The target is DNA polymerase III subunit gamma/tau from Escherichia coli, and the sequence shown may be a single domain of it. The site is a largely hydrophobic helix, a neighbouring strand and the loops beside them. The binder is a nanobody, numbered sequentially along its chain.

Target: MYEGDAAYKAALDKALKPVGLSGMFGKGGYMDGPGGNVTPVTINGTVWLQGDGCKANTCGWDFIVTLYNPKTHEVVGYRYFGLDDPAYLVWFGEIGVHEFAYLVKNYVAAVN

Starting nanobody: QVQLVETGGGLVQPGGSLKLSCAASGSISSFAAIGWYRQAPGKQRELVATMIRDRPFNSEDSVKGRFTISRDNAKNTVYLQMNSLKPEDTAVYYCNALTRDGITLSYWGQGTQVTVSS

In silico complex, binder last:
């Protein structure tokens, strides 16, 4: 785990609380699995750290994608669930229009 | 339940134009996003253009300036005007909608084939 982990996990839990997913993605959950690494991405001039999370055997059908701003401690992102028909997404955080466009593109690439 | 039906694909010569339509069974003005994606053989499905509320977002490079997304809310239809078509644009073109319910549902159309060849 990298040193920013506690701040990120606190920010994630705060973002997930309004959508009823608080605690799902902490220790023993999606962000505690094999997904691990963060990748910096720049969206319309704002630098985010992208993190992908899933449980050990769920990465194809139940996963989370997060964008974390280490300056503001904001988290935005989505959880994808693909075993229902239609598939659904739960969006969390206050997502700007440019970040939403990025995340929609990301979702489509991820479920190929 | 939302159904999406793509039409307007076909065979066209390089330099030609096509206009694709995606007719939705529900009100598209309430969708979080509705737009066009394409998949060529052996490649991942990629964004072509999507309408996020009233704002168009196009994929970069290969389609920029040639393809235009638009919508007609009265007909619940989203269009993709494709100009200056190239063989590299050959793909199945899909419509996707993300609804604005409390949980966002993702609907895909069946796709329409676009083939650009001499």
């Amino acid at each position: 785990m990298y040193e920013g982990d506690a701040a990120y996990k606190a920010a994630l839990d705060k973002a997930l609380k309004p959508v009823g997913l608080s605690g799902m993605f902490g220790k023993g959950g999606y962000m505690d699995g094999p997904g691990g690494n963060v990748t910096p991405v720049t969206i319309n001039g704002t630098v985010w750290l992208q993190g992908d999370g899933c449980k050990a055997n769920t990465c194809g059908w139940d996963f989370i994608v997060t964008l974390y701003n280490p300056k503001t401690h904001e988290v935005v992102g989505y959880r994808y669930f693909g075993l229902d028909d239609p598939a659904y997404l739960v969006w969390f955080g206050e997502i700007g229009v440019h970040e939403f466009a990025y995340l929609v593109k990301n979702y489509v690439a991820a479920v190929n | 339940q939302v159904q999406l039906v793509e039409t307007g694909g076909g065979l066209v010569q390089p330099g030609g134009s096509l206009k694709l339509s995606c007719a939705a069974s529900g009100s598209i003005s309430s969708f979080a996003a509705i737009g066009w994606y394409r998949q060529a053989p052996g490649k991942q499905r990629e964004l072509v253009a999507t309408m996020i509320r009233d704002r168009p977002f196009n994929s970069e490079d290969s389609v920029k300036g040639r393809f235009t997304i638009s919508r007609d809310n009265a007909k619940n239809t989203v269009y993709l005007q494709m100009n200056s078509l190239k063989p590299e644009d050959t793909a199945v073109y899909y419509c996707n909608a993300l609804t604005r319910d409390g949980i966002t549902l993702s609907y895909w159309g069946q796709g329409t084939q676009v083939t650009v060849s001499s």

At the start, the nanobody's CDR3 pairs with the target's backbone at A87 and L89, while CDR2 and the framework lie against the helix running through V97 and V108. All structures and effects on binding here are computed, not measured. The baseline is the best design so far, and mutations always refer to the nanobody.

## Trial 1: G102R

What does G102R, in CDR3, do to predicted binding?

Result: It leaves it about unchanged. The glycine has no stable contact. Arginine packs against target V19, hydrogen-bonds to the P18 backbone and pairs backbone to backbone with W91, while nanobody R55 loses target V97. The new contacts bring no clear net gain, and the baseline stays.

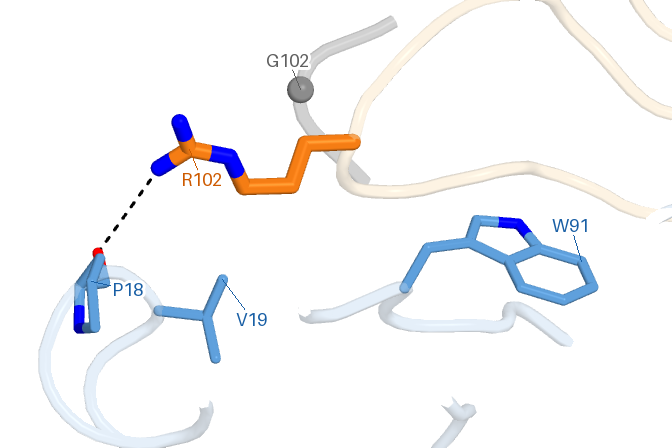
G102R beside target P18, V19 and W91, with the old side chain gray, the new one orange and target residues blue. Here and below, any dashes link polar atoms that lie close in one sampled model; only those that persist from model to model count as bonds in the text.

## Trial 2: D54G

Is predicted binding increased, decreased or unchanged by D54G, in CDR2?

Result: Essentially unchanged. Neither residue touches the target steadily. Nanobody R55 again loses target V97, which suggests that this contact is worth little. The mutation is not kept.

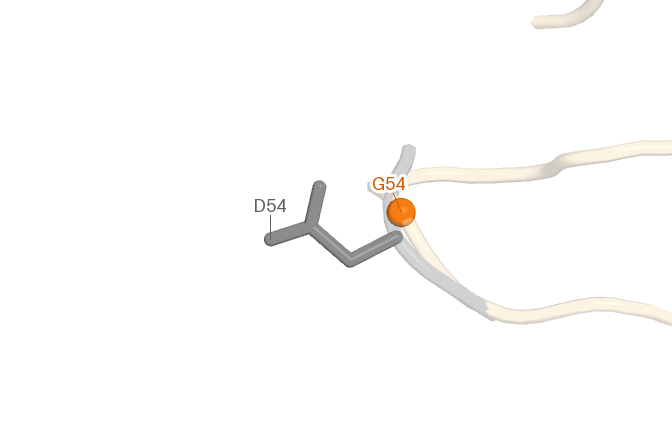
D54G, with no target residue near enough to draw.

## Trial 3: S106R

Is S106R, in CDR3, predicted to improve on the baseline?

Result: No, it is a large step backward. Serine pairs with the backbone of target A87 and hydrogen-bonds to target Y107. The variant cannot be placed reliably, perhaps because arginine is too long for a spot where a small hydroxyl fits.

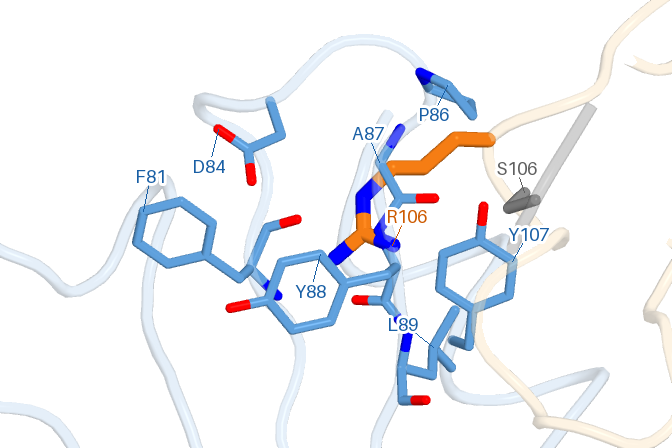
S106R overlaid on the baseline's pose, among target F81, D84, P86, A87, Y88, L89 and Y107.

## Trial 4: L105T

How does L105T, in CDR3, affect predicted binding?

Result: It impairs it. Leucine rests against target P86, and with threonine the binding arrangement becomes uncertain. A shorter, more polar side chain probably covers the nonpolar proline ring less well.

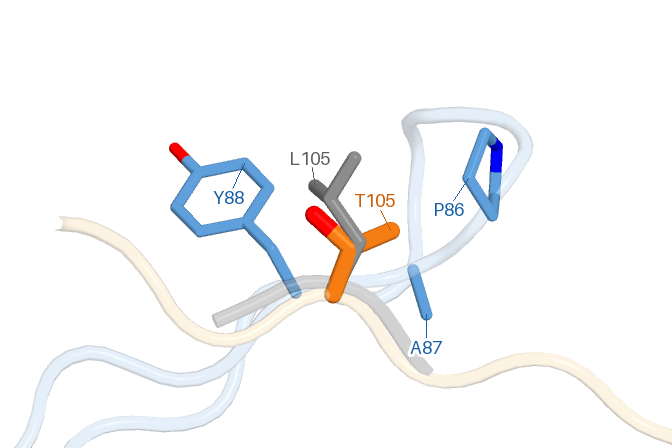
L105T near target P86, A87 and Y88.

## Trial 5: L98T

Does L98T, in CDR3, raise, lower or preserve predicted binding?

Result: It lowers it sharply. Leucine packs against V104 on the target helix, whereas the variant has no dependable placement. Threonine is shorter, branches nearer the backbone and adds a hydroxyl, any of which could spoil a hydrophobic contact.

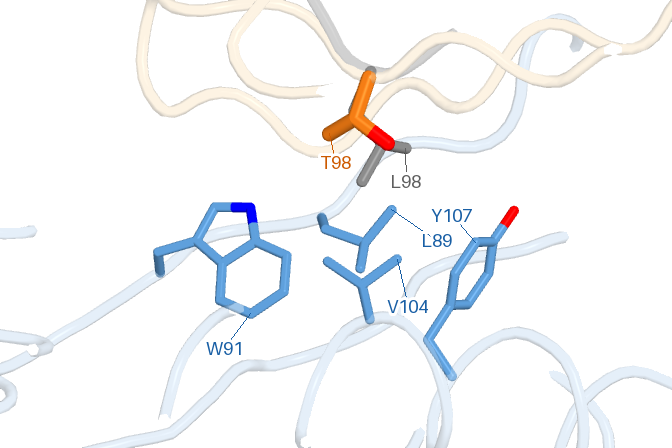
L98T overlaid on the baseline's pose, near target L89, W91, V104 and Y107.

## Trial 6: L98V

Is the L98V variant expected to bind better than the baseline?

Result: No, far worse, again without a reliable placement. Valine is shaped like threonine but entirely nonpolar, so polarity alone cannot explain the previous trial. Meeting target V104 appears to require leucine's reach or shape.

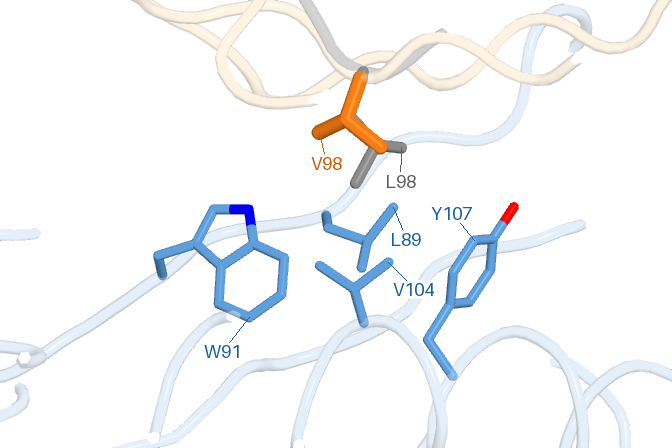
L98V overlaid on the baseline's pose, near target L89, W91, V104 and Y107.

## Trial 7: I52W

What does I52W, in CDR2, do to modelled binding?

Result: It greatly impairs it. Isoleucine sits against target F100 and A101, and with tryptophan no convincing complex emerges. The rigid double ring is probably too bulky to lie this close to the helix.

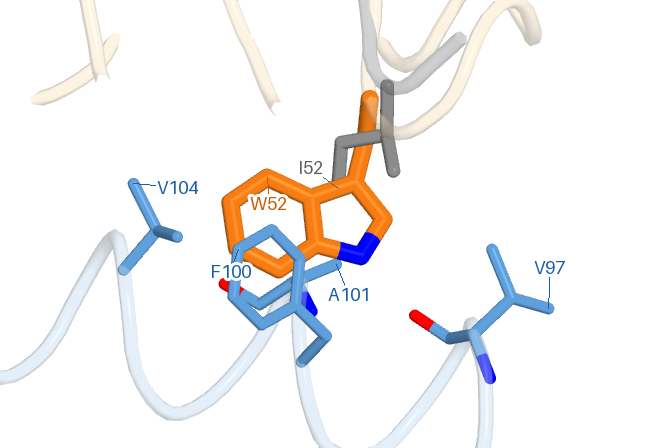
I52W overlaid on the baseline's pose, near target V97, F100, A101 and V104.

## Trial 8: D101G

Is predicted binding increased, decreased or unchanged by D101G, in CDR3?

Result: Greatly increased, and the variant becomes the baseline. Aspartate has no stable contact, and glycine only grazes target W91, so direct contact does not explain the gain. Elsewhere, nanobody Q44 gains a hydrogen bond to the target's A109 backbone, W108 gains one to target Y107, and R45 packs against target N112. Nanobody R55 loses its packing on V97. Glycine's flexibility, or the removal of a charge, may let the loop and the whole nanobody settle better.

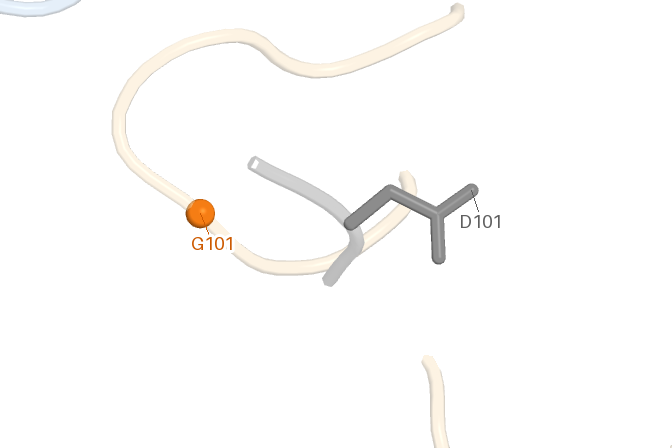
D101G, with the earlier binder overlaid on the new pose and no target residue near enough to draw.

## Trial 9: T104L

Does T104L, in CDR3, improve on the new baseline in the prediction?

Result: No, it falls far behind. Threonine pairs with the backbone of target L89 and both packs against and hydrogen-bonds to W91. With leucine the placement is uncertain. Losing the hydroxyl and the strand-favouring shape, while adding bulk, may disrupt the pairing.

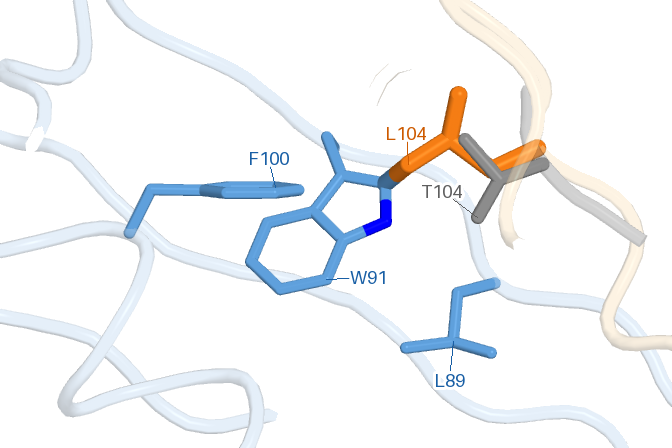
T104L near target L89, W91 and F100.

## Trial 10: Y107G

How does Y107G, in CDR3, affect predicted binding?

Result: It severely impairs it. The nanobody's tyrosine packs against target P86, a common pairing of aromatic ring and proline. Glycine removes that surface and may loosen the backbone, and the variant has no trustworthy placement.

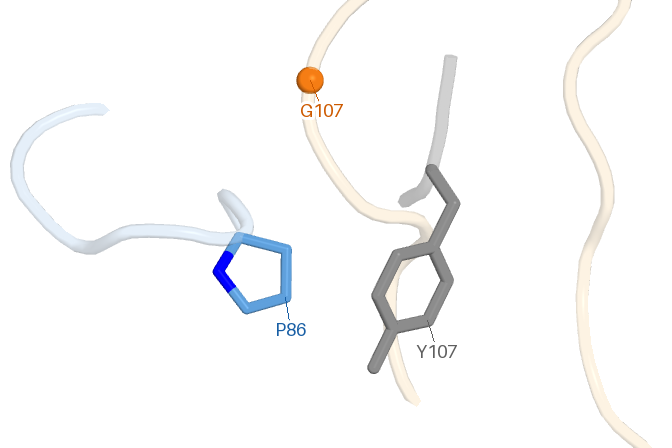
Y107G overlaid on the baseline's pose, beside target P86.

## Trial 11: I103Y

Does I103Y, in CDR3, raise, lower or preserve predicted binding?

Result: It roughly preserves it. Isoleucine and tyrosine both pack against target Y88 and V90. This face of the strand seems to have room for a larger side chain without rewarding it, so isoleucine stays.

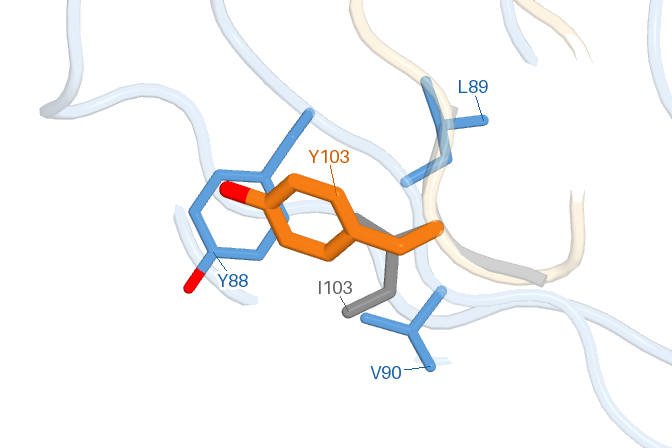
I103Y beside target Y88, L89 and V90.

## Trial 12: G102R

With D101G in place, is G102R predicted to improve on the baseline?

Result: Yes, it is an improvement, and D101G/G102R becomes the baseline. Glycine 102 already pairs with the backbone of target W91 here. Arginine keeps that bond and adds packing against target V19, presumably through its nonpolar stem, while nanobody Q39 gains a hydrogen bond to the target's N112 backbone. The same mutation was neutral in trial 1, so its value seems to depend on the neighbouring glycine.

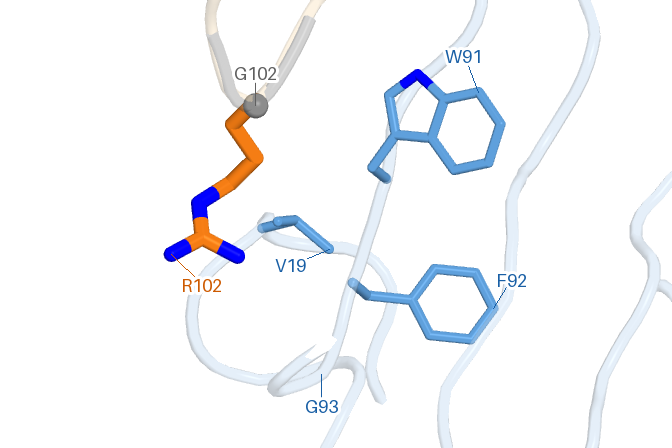
G102R near target V19, W91, F92 and G93.

## Trial 13: Y107A

What does Y107A do to computed binding?

Result: It greatly impairs it. Alanine makes no lasting contact where tyrosine covered target P86, and nanobody Q39 loses its bond to target N112. Alanine is less flexible than glycine, so the missing ring is the likelier cause of both losses at this position.

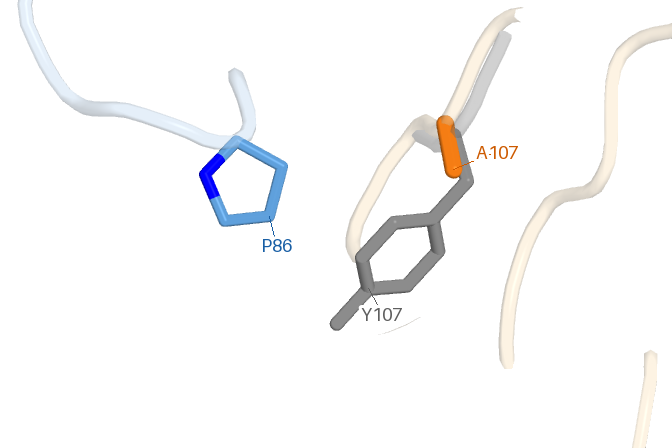
Y107A beside target P86.

## Trial 14: Y107K

Is predicted binding increased, decreased or unchanged by Y107K?

Result: Greatly decreased, with no reliable placement. Lysine is long and might have paired with nearby target D85, but it is flexible and has no flat face for P86. All three substitutions are consistent with a need for the aromatic ring.

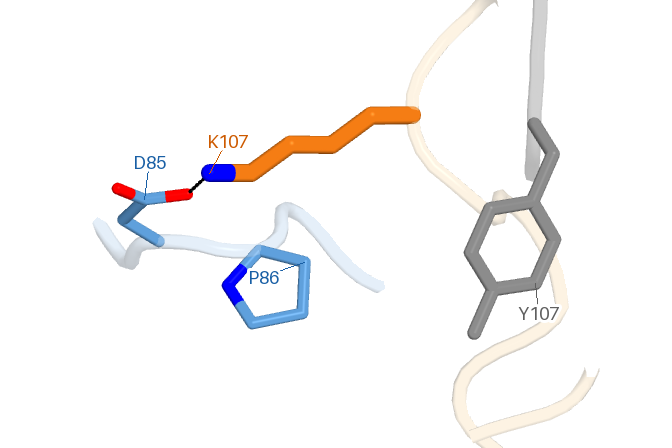
Y107K near target D85 and P86.

## Trial 15: R55E

Is R55E, in CDR2, expected to improve on the baseline?

Result: No, the two are roughly equal. Arginine only brushes target V97 and H98, and glutamate makes no regular contact. Tolerance of a reversed charge suggests a peripheral position. The baseline stays.

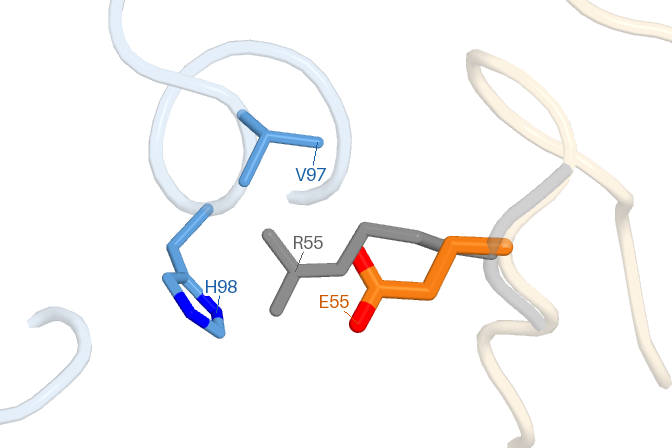
R55E near target V97 and H98.

## Trial 16: N58I

How does N58I, in CDR2, affect predicted binding?

Result: It leaves it about the same. Neither asparagine nor isoleucine holds a contact with the target, so the added hydrophobic surface apparently finds no partner. The mutation is not kept.

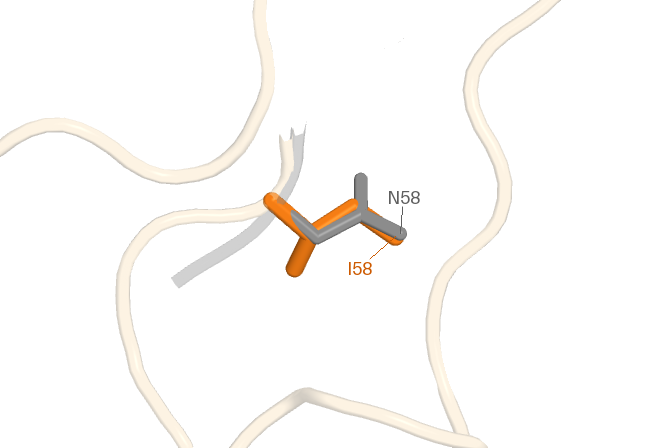
N58I, with no target residue near enough to draw.

## What the target wants

The best design is D101G/G102R, which has a confidently modelled interface and is predicted to bind far better than the starting nanobody.

Final nanobody: QVQLVETGGGLVQPGGSLKLSCAASGSISSFAAIGWYRQAPGKQRELVATMIRDRPFNSEDSVKGRFTISRDNAKNTVYLQMNSLKPEDTAVYYCNALTRGRITLSYWGQGTQVTVSS

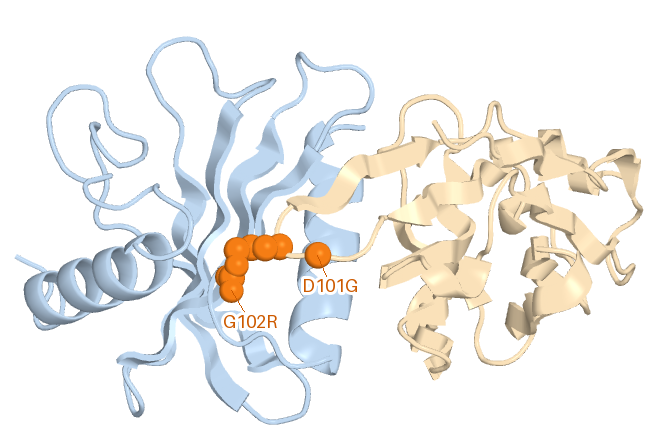
The final complex, with the target pale blue, the binder pale orange and the side chains that differ from the start as orange spheres.

The predictions favour a CDR3 whose backbone pairs with target W91, L89 and A87 through nanobody positions 102, 104 and 106. They prefer the small hydroxyl residues T104 and S106, which also hydrogen-bond to target W91 and Y107. Glycine at 101 gives the large predicted gain, and alongside it arginine at 102 helps, reaching target V19.

They also favour well-fitted packing: nanobody L105 and the ring of Y107 on target P86, L98 on target V104, and I52 on target F100 and A101. Framework residues Y37, Q39, Q44, R45, L47 and W108 hold the far end of the helix and the target's terminus, though none was mutated.

The predictions argue against shortening 98 or 105, enlarging 52, 104 or 106, or removing the ring at 107. Position 103 accepts isoleucine or tyrosine, and the mutations tried at 54, 55 and 58 make little predicted difference.